# Minibinder substitutions against an MmcQ/YjbR family protein

The binder covers a mostly loop-built surface of the MmcQ/YjbR family DNA-binding protein from Acidimicrobiia bacterium, with some strand residues alongside. All structures and binding effects here are predicted by computation, not measured.

Target: MTIESRRQRLIELAESLPEVTVEPGGDDNDHLGLSVRDRRFGWYLEDHHDDGVIALTCKAPPGVNTELADADPDRFFIPSYTGPRGWIGVRLDLNEVDWDHIDHLLEDAYRLTAPKSLVTQMEDNRPLP

Starting binder: SELLEEFEEDIDELLDKLMGNPRYNFEELDDDFRRIMRKYGISESGEAVSADYGEEAKEFKAILEEFERDKEEYLKRERERQ

In silico complex, binder last:
Amino acid sequence: MTIESRRQRLIELAESLPEVTVEPGGDDNDHLGLSVRDRRFGWYLEDHHDDGVIALTCKAPPGVNTELADADPDRFFIPSYTGPRGWIGVRLDLNEVDWDHIDHLLEDAYRLTAPKSLVTQMEDNRPLP
Amino acid sequence: SELLEEFEEDIDELLDKLMGNPRYNFEELDDDFRRIMRKYGISESGEAVSADYGEEAKEFKAILEEFERDKEEYLKRERERQ
């Protein structure tokens, strides 16, 4: 997949969640902020200087960020600054990206952030496992 | 609980500046950190005066420590350019 198609895939997953907004961060178009009701729950990061790393960072349930980063440090990392608040980073620039897992990470971040009524709406709109 | 919510909101705003902009203005951010420390009674070492902010102050301290390292690396590069 190209960089553009990975960016587009992430946007599609994020926008499938009720009332999610995806907006450029700061003064640069390479960082996309993911929000619901003006509360940030994730960032899509394209610019990492020299490394070409593309990543999603987002809120995670307690302890999940360290668990995932310890289990698979090639794919998962503790983000700068947001890591102390429990955020997880996942690389989107590797050859294989597990988009079902990305969708579940976004769903969890959304659940931690959105009002309960929107979380209920999300769960009613999604197939049961 | 109201002051705690304000503290969390101020931390979130700070994090948006740090994460949303790939180029930091260290002087502006340094002022932001100092303003938050003054507002909530947090020492230069990142310890809170009030126990009501225990976990949040620890999180803020970790963020502050990362910022200080980034600032130190920036200043080192500037010295090497001269």

The 82-residue binder lays helices 1 and 3 against the target loop from Ser80 to Arg85. Helix 1 and the loop after it also reach the target's Gly26, Asp28, His31, Arg40 and Trp43. Each mutant is built on and compared with the reference, the best design so far. Substituted residues always belong to the binder.

Mutant 1. With phenylalanine in place of Leu15 and glycine in place of Ile63, predicted affinity falls sharply. Leu15 (helix 1) rests on the target's Tyr81 and Thr82, and Ile63 (helix 3) on Tyr81. The mutant cannot be placed reliably on the target. The ring may crowd the site, while glycine removes packing and may loosen the helix.

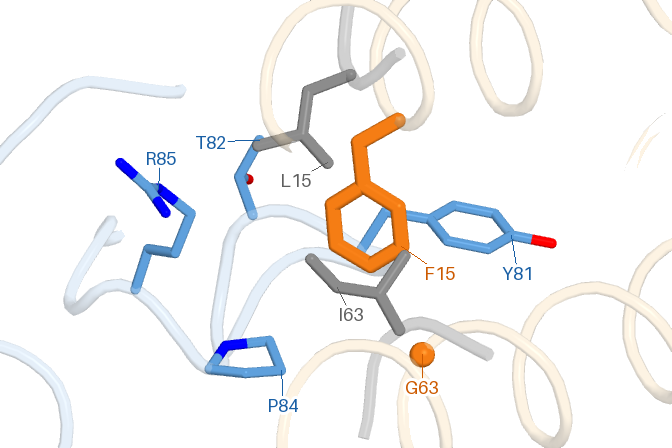
Phe15 and Gly63 overlaid on the reference pose near target Tyr81, Thr82, Pro84 and Arg85, with old side chains gray, new ones orange and target residues blue. Each close-up shows one of several predicted models, with close polar atoms joined by dashes; the text follows the consensus of the predictions, so the two can differ.

Mutant 2. Aspartate in place of both Asn21 and Glu59 is predicted to be strongly deleterious. Loop residue Asn21 only grazes the target's Asp27, while Glu59 (helix 3) packs and forms a salt bridge with target Arg85. No dependable binding arrangement emerges, so the effects of added charge and shorter reach cannot be separated.

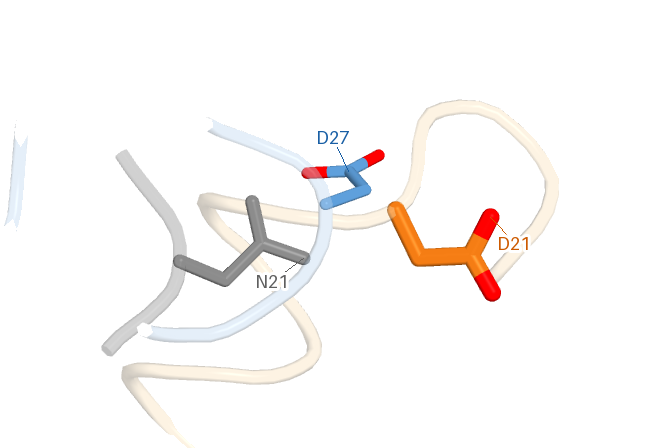
Asp21 overlaid on the reference pose beside target Asp27.

Mutant 3. Isoleucine in place of Leu18 and leucine in place of Pro22 leave predicted affinity about the same. In helix 1, Ile18 keeps leucine's packing on target Tyr81. Loop position 22 loses its contacts with target Asp28 and His31, and the binder's Leu15 and Met19 lose some packing, apparently at little net cost.

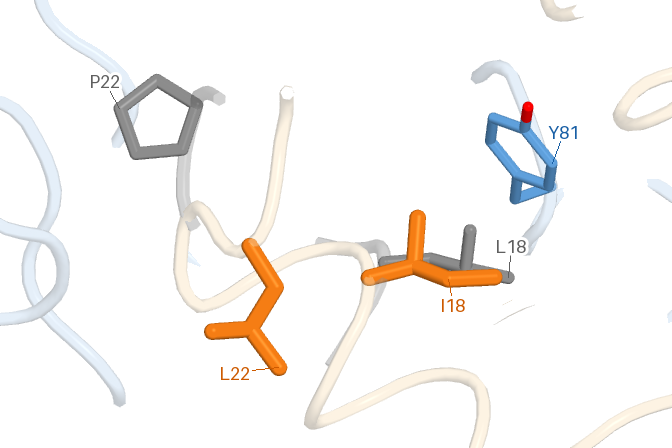
Leu22 and Ile18 with target Tyr81, the old binder overlaid on the new pose.

Mutant 4. Given asparagine in place of Glu8 and alanine in place of Gly20, the design is predicted to bind better. Both lie in helix 1. Asn8 hydrogen-bonds to target Arg85, which Glu8 hardly reaches. Ala20 keeps the backbone hydrogen bond with target Gly26 and adds packing on Trp43; alanine also suits helices better than glycine. Salt bridges appear from binder Glu9 and Arg23 to target Arg39 and Asp27, respectively. Either substitution could be responsible, and both enter the reference.

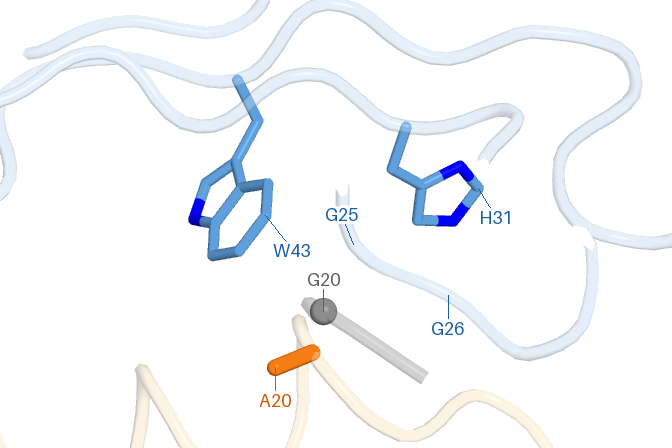
Alanine in place of Gly20, with target Gly25, Gly26, His31 and Trp43.

Mutant 5. The modelled interaction gets much weaker with glycine in place of Ala62 and asparagine in place of Phe67, both in helix 3. Position 62 no longer packs on target Pro84, and neither does binder Ile63. Asn67 contacts target Tyr81 more than Phe67 does, so the phenylalanine may matter mainly for supporting the binder's fold.

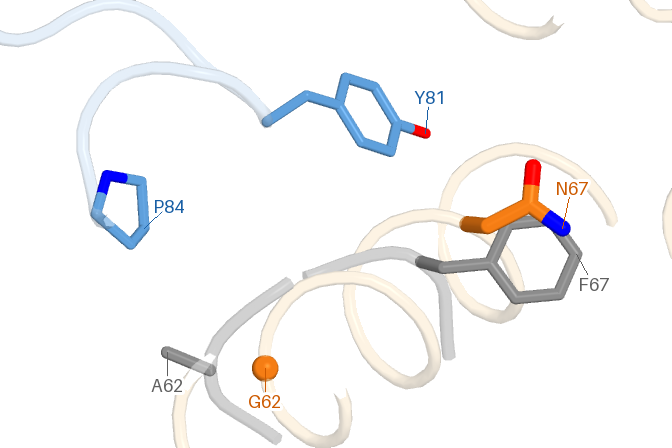
Asn67 and Gly62, with target Tyr81 and Pro84.

Mutant 6. Aspartate in place of Glu59, together with proline in place of Glu66, decreases predicted affinity. Asp59 retains the salt bridge to target Arg85 but stops packing on Pro84. Pro66 still touches target Tyr81, but loses glutamate's hydrogen bond to that residue's backbone and its packing on Ser80. Proline probably also distorts helix 3.

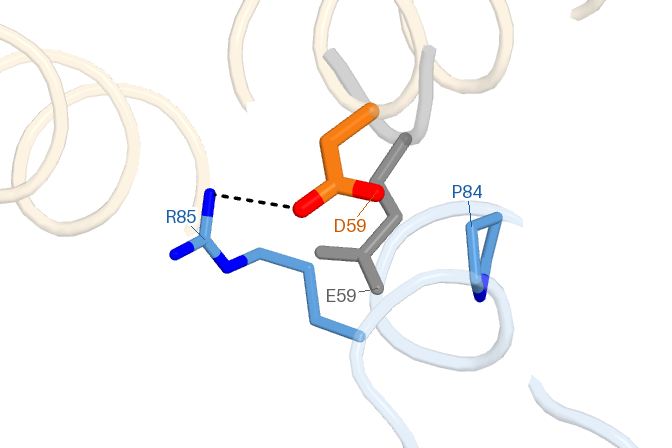
Aspartate in place of Glu59, with target Pro84 and Arg85.

Mutant 7. Proline in place of Leu15 and valine in place of Glu66 give a design predicted to bind far worse. Both original residues contact target Tyr81, and the mutant has no trustworthy modelled position. Proline likely disrupts helix 1, and valine's side chain cannot hydrogen-bond to the target backbone.

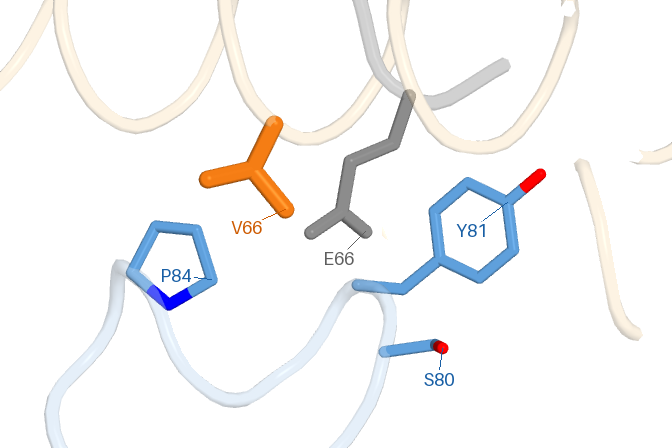
Val66 overlaid on the reference pose near target Ser80, Tyr81 and Pro84.

Mutant 8. With phenylalanine in place of Tyr40 and glutamine in place of Glu59, predicted affinity rises. Gln59 keeps the packing on target Pro84 and Arg85 and exchanges the salt bridge for a hydrogen bond, suggesting that charge is dispensable here. Binder position 40, in helix 2, has no lasting target contact in either form, so any contribution is presumably indirect. Packing on target Thr82 passes from binder Leu15 to Met19. Both substitutions are carried forward.

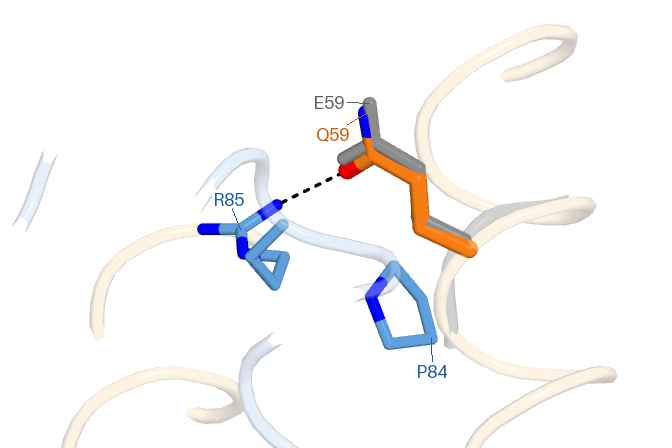
Glutamine in place of Glu59, with target Pro84 and Arg85.

Mutant 9. Phenylalanine in place of Leu18 with aspartate in place of Glu66 is predicted to be deleterious. Phe18 still packs on target Tyr81, and Asp66 preserves glutamate's packing and hydrogen bonding at Ser80 and Tyr81. The contacts do not explain the loss, though aspartate is generally less favorable in a helix.

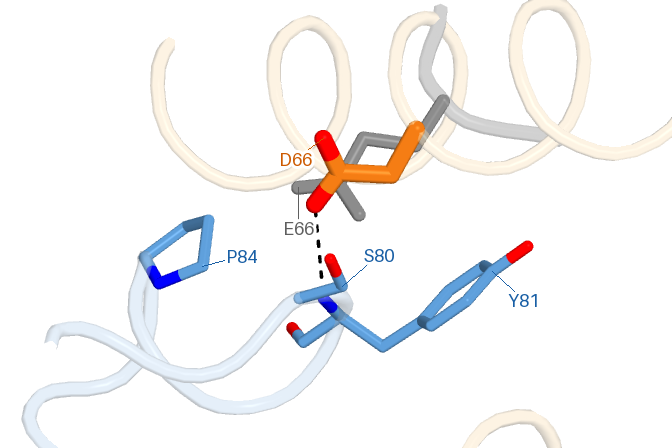
Aspartate in place of Glu66, with target Ser80, Tyr81 and Pro84.

Mutant 10. Valine in place of Leu15 and aspartate in place of Asn21 are together predicted to be neutral. Val15 packs on target Tyr81 and regains Thr82, so a smaller aliphatic side chain seems to fit. Position 21 stays clear of the target before and after. The reference is unchanged.

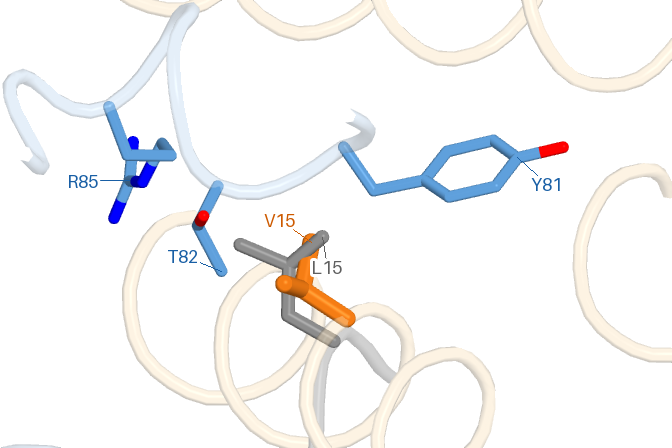
Valine in place of Leu15, with target Tyr81, Thr82 and Arg85.

Mutant 11. Predicted affinity decreases with glutamate in place of Asn8 and glutamine in place of Glu66. Glu8 forms a salt bridge with target Arg85 where asparagine makes a hydrogen bond. Gln66 still lies against target Ser80 and Tyr81 but loses the hydrogen bonding to Tyr81, a plausible cost. Binder Ile63 also slips off target Arg85.

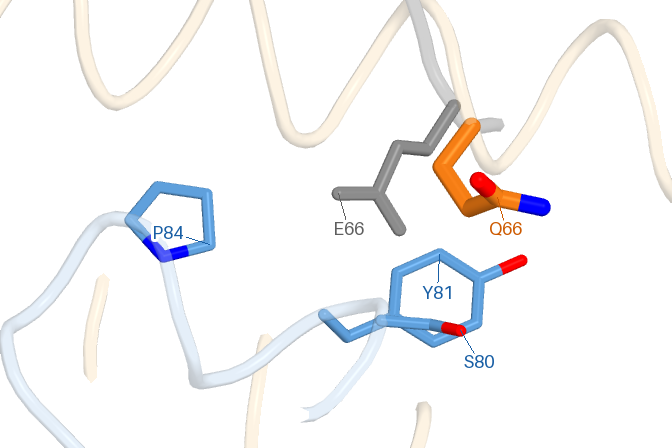
Glutamine in place of Glu66, with target Ser80, Tyr81 and Pro84.

Mutant 12. With isoleucine in place of Asn21 and threonine in place of Ala48, the design is predicted to bind worse. Both sit in loops: Ile21 just brushes target Gly26, and position 48 remains without a stable target contact. Binder Arg23 engages target Asp27, but Met19 and Ile63 lose their packing on target Thr82 and Pro84, respectively, which may outweigh that gain.

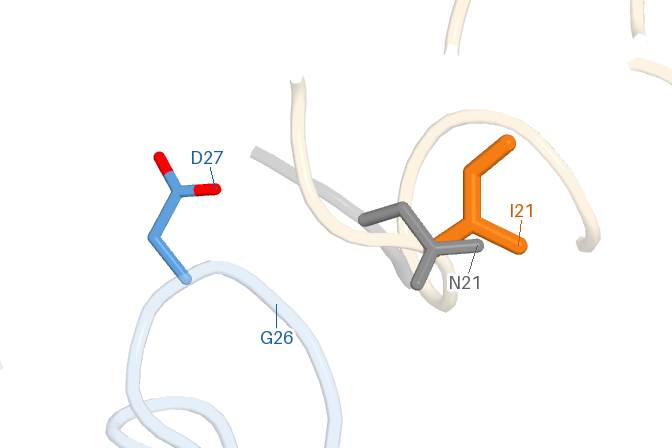
Isoleucine in place of Asn21, with target Gly26 and Asp27.

Mutant 13. Aspartate in place of Asn8 and alanine in place of Phe67 make the modelled interaction far weaker. Asp8 turns the hydrogen bond to target Arg85 into a salt bridge, and Ala67, like Phe67, scarcely meets target Tyr81. These contacts explain little. As in mutant 5, removing the ring may undermine the binder's own packing.

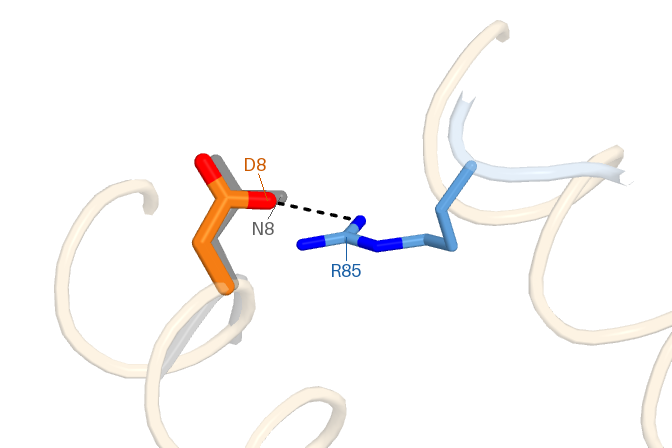
Aspartate in place of Asn8, with target Arg85.

Mutant 14. Predicted affinity falls steeply with phenylalanine in place of Leu15 and asparagine in place of Asp70. In the reference, Leu15 packs on target Tyr81 and Asp70 (helix 3) hydrogen-bonds to it. The mutant's placement is uncertain. Crowding at position 15 would agree with mutant 1, but asparagine may also be a poorer partner for the tyrosine.

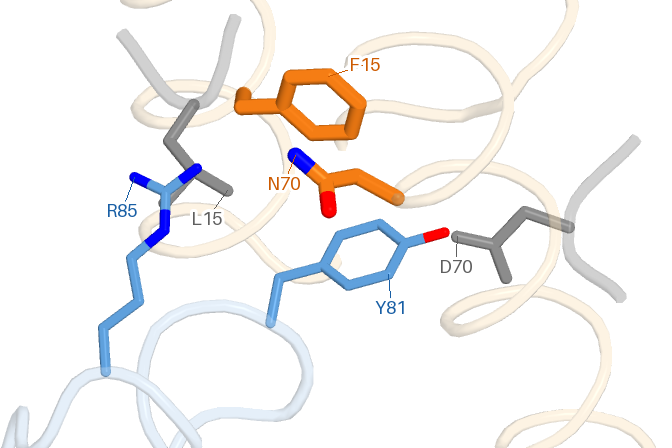
Phe15 and Asn70, with target Tyr81 and Arg85.

Mutant 15. Tryptophan in place of Leu15 with glutamine in place of Met19 is predicted to be highly deleterious. Met19 (helix 1) packs on the target's Trp43 and Thr82, with a backbone hydrogen bond to His31. Again no reliable complex is modelled. Tryptophan may be too bulky beside target Tyr81, and glutamine too polar for methionine's site.

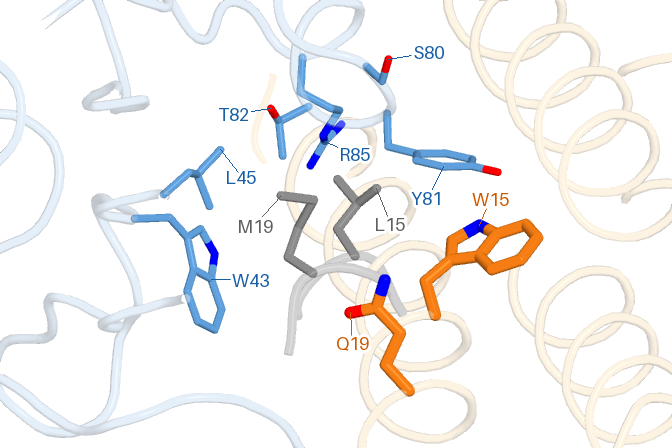
Gln19 and Trp15 overlaid on the reference pose near target Trp43, Leu45, Ser80, Tyr81, Thr82 and Arg85.

Mutant 16. With lysine in place of Arg23 and leucine in place of Tyr24, the modelled interaction gets stronger. In this binder loop, Leu24 packs on target Tyr81, which Tyr24 only skims, while neither residue at 23 holds a target contact. Binder Leu15 regains target Thr82, and Ile63 leaves Arg85. Closer hydrophobic packing around Tyr81 is a likely, though unisolated, cause. Both substitutions are kept.

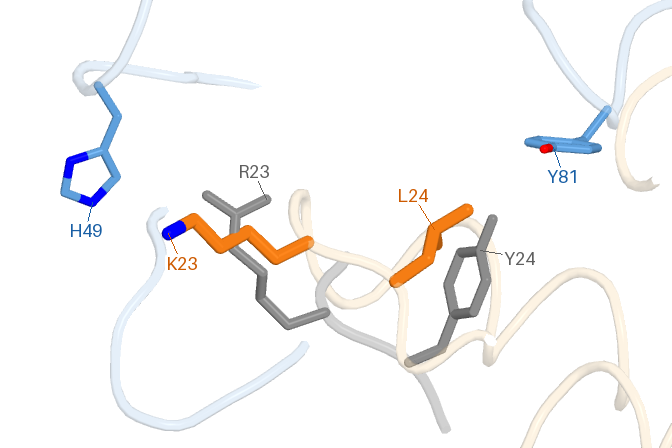
Leu24 and Lys23, with target His49 and Tyr81.

Mutant 16 is the best design overall and is predicted to bind far better than the start, with a confidently modelled interface. It carries Asn8, Ala20, Lys23, Leu24, Phe40 and Gln59.

Final binder: SELLEEFNEDIDELLDKLMANPKLNFEELDDDFRRIMRKFGISESGEAVSADYGEEAKQFKAILEEFERDKEEYLKRERERQ

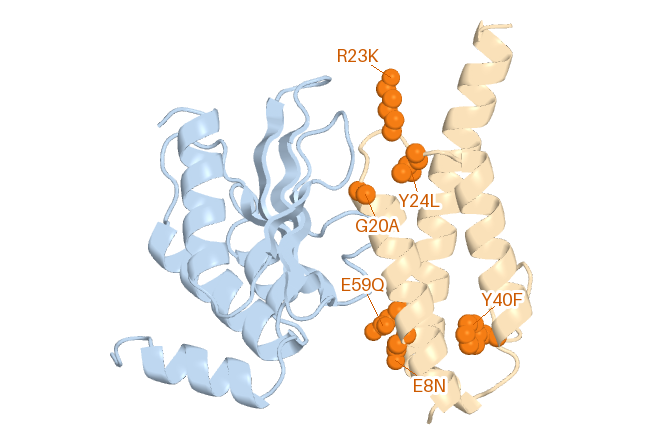
The final complex, with the target pale blue, the binder pale orange and side chains that differ from the start as orange spheres.

## What the target wants

Substitutions come in pairs, so single-position preferences are inferences. The predictions favor surrounding the target's Tyr81 with aliphatic side chains at binder positions 15, 18, 24 and 63, with Glu66 hydrogen-bonding to its backbone and Asp70 as a further polar partner. Valine at 15 and isoleucine at 18 appear tolerated.

At target Arg85, they favor Ile11 for packing, Asp12 for a salt bridge and neutral amides at 8 and 59; extra acids show no predicted advantage. Binder Ala62 and Ile63 cover target Pro84, and Asp16 pairs with target Arg40. Binder Met19 supplies a flexible hydrophobic side chain for target Trp43, Leu45 and Thr82, while the small Ala20 ends up against target Gly25 and Asn29.

The predictions disfavor aromatic residues at 15, proline or glycine at helical contact positions, replacing Glu66, and removing Phe67, despite its marginal contact with the target.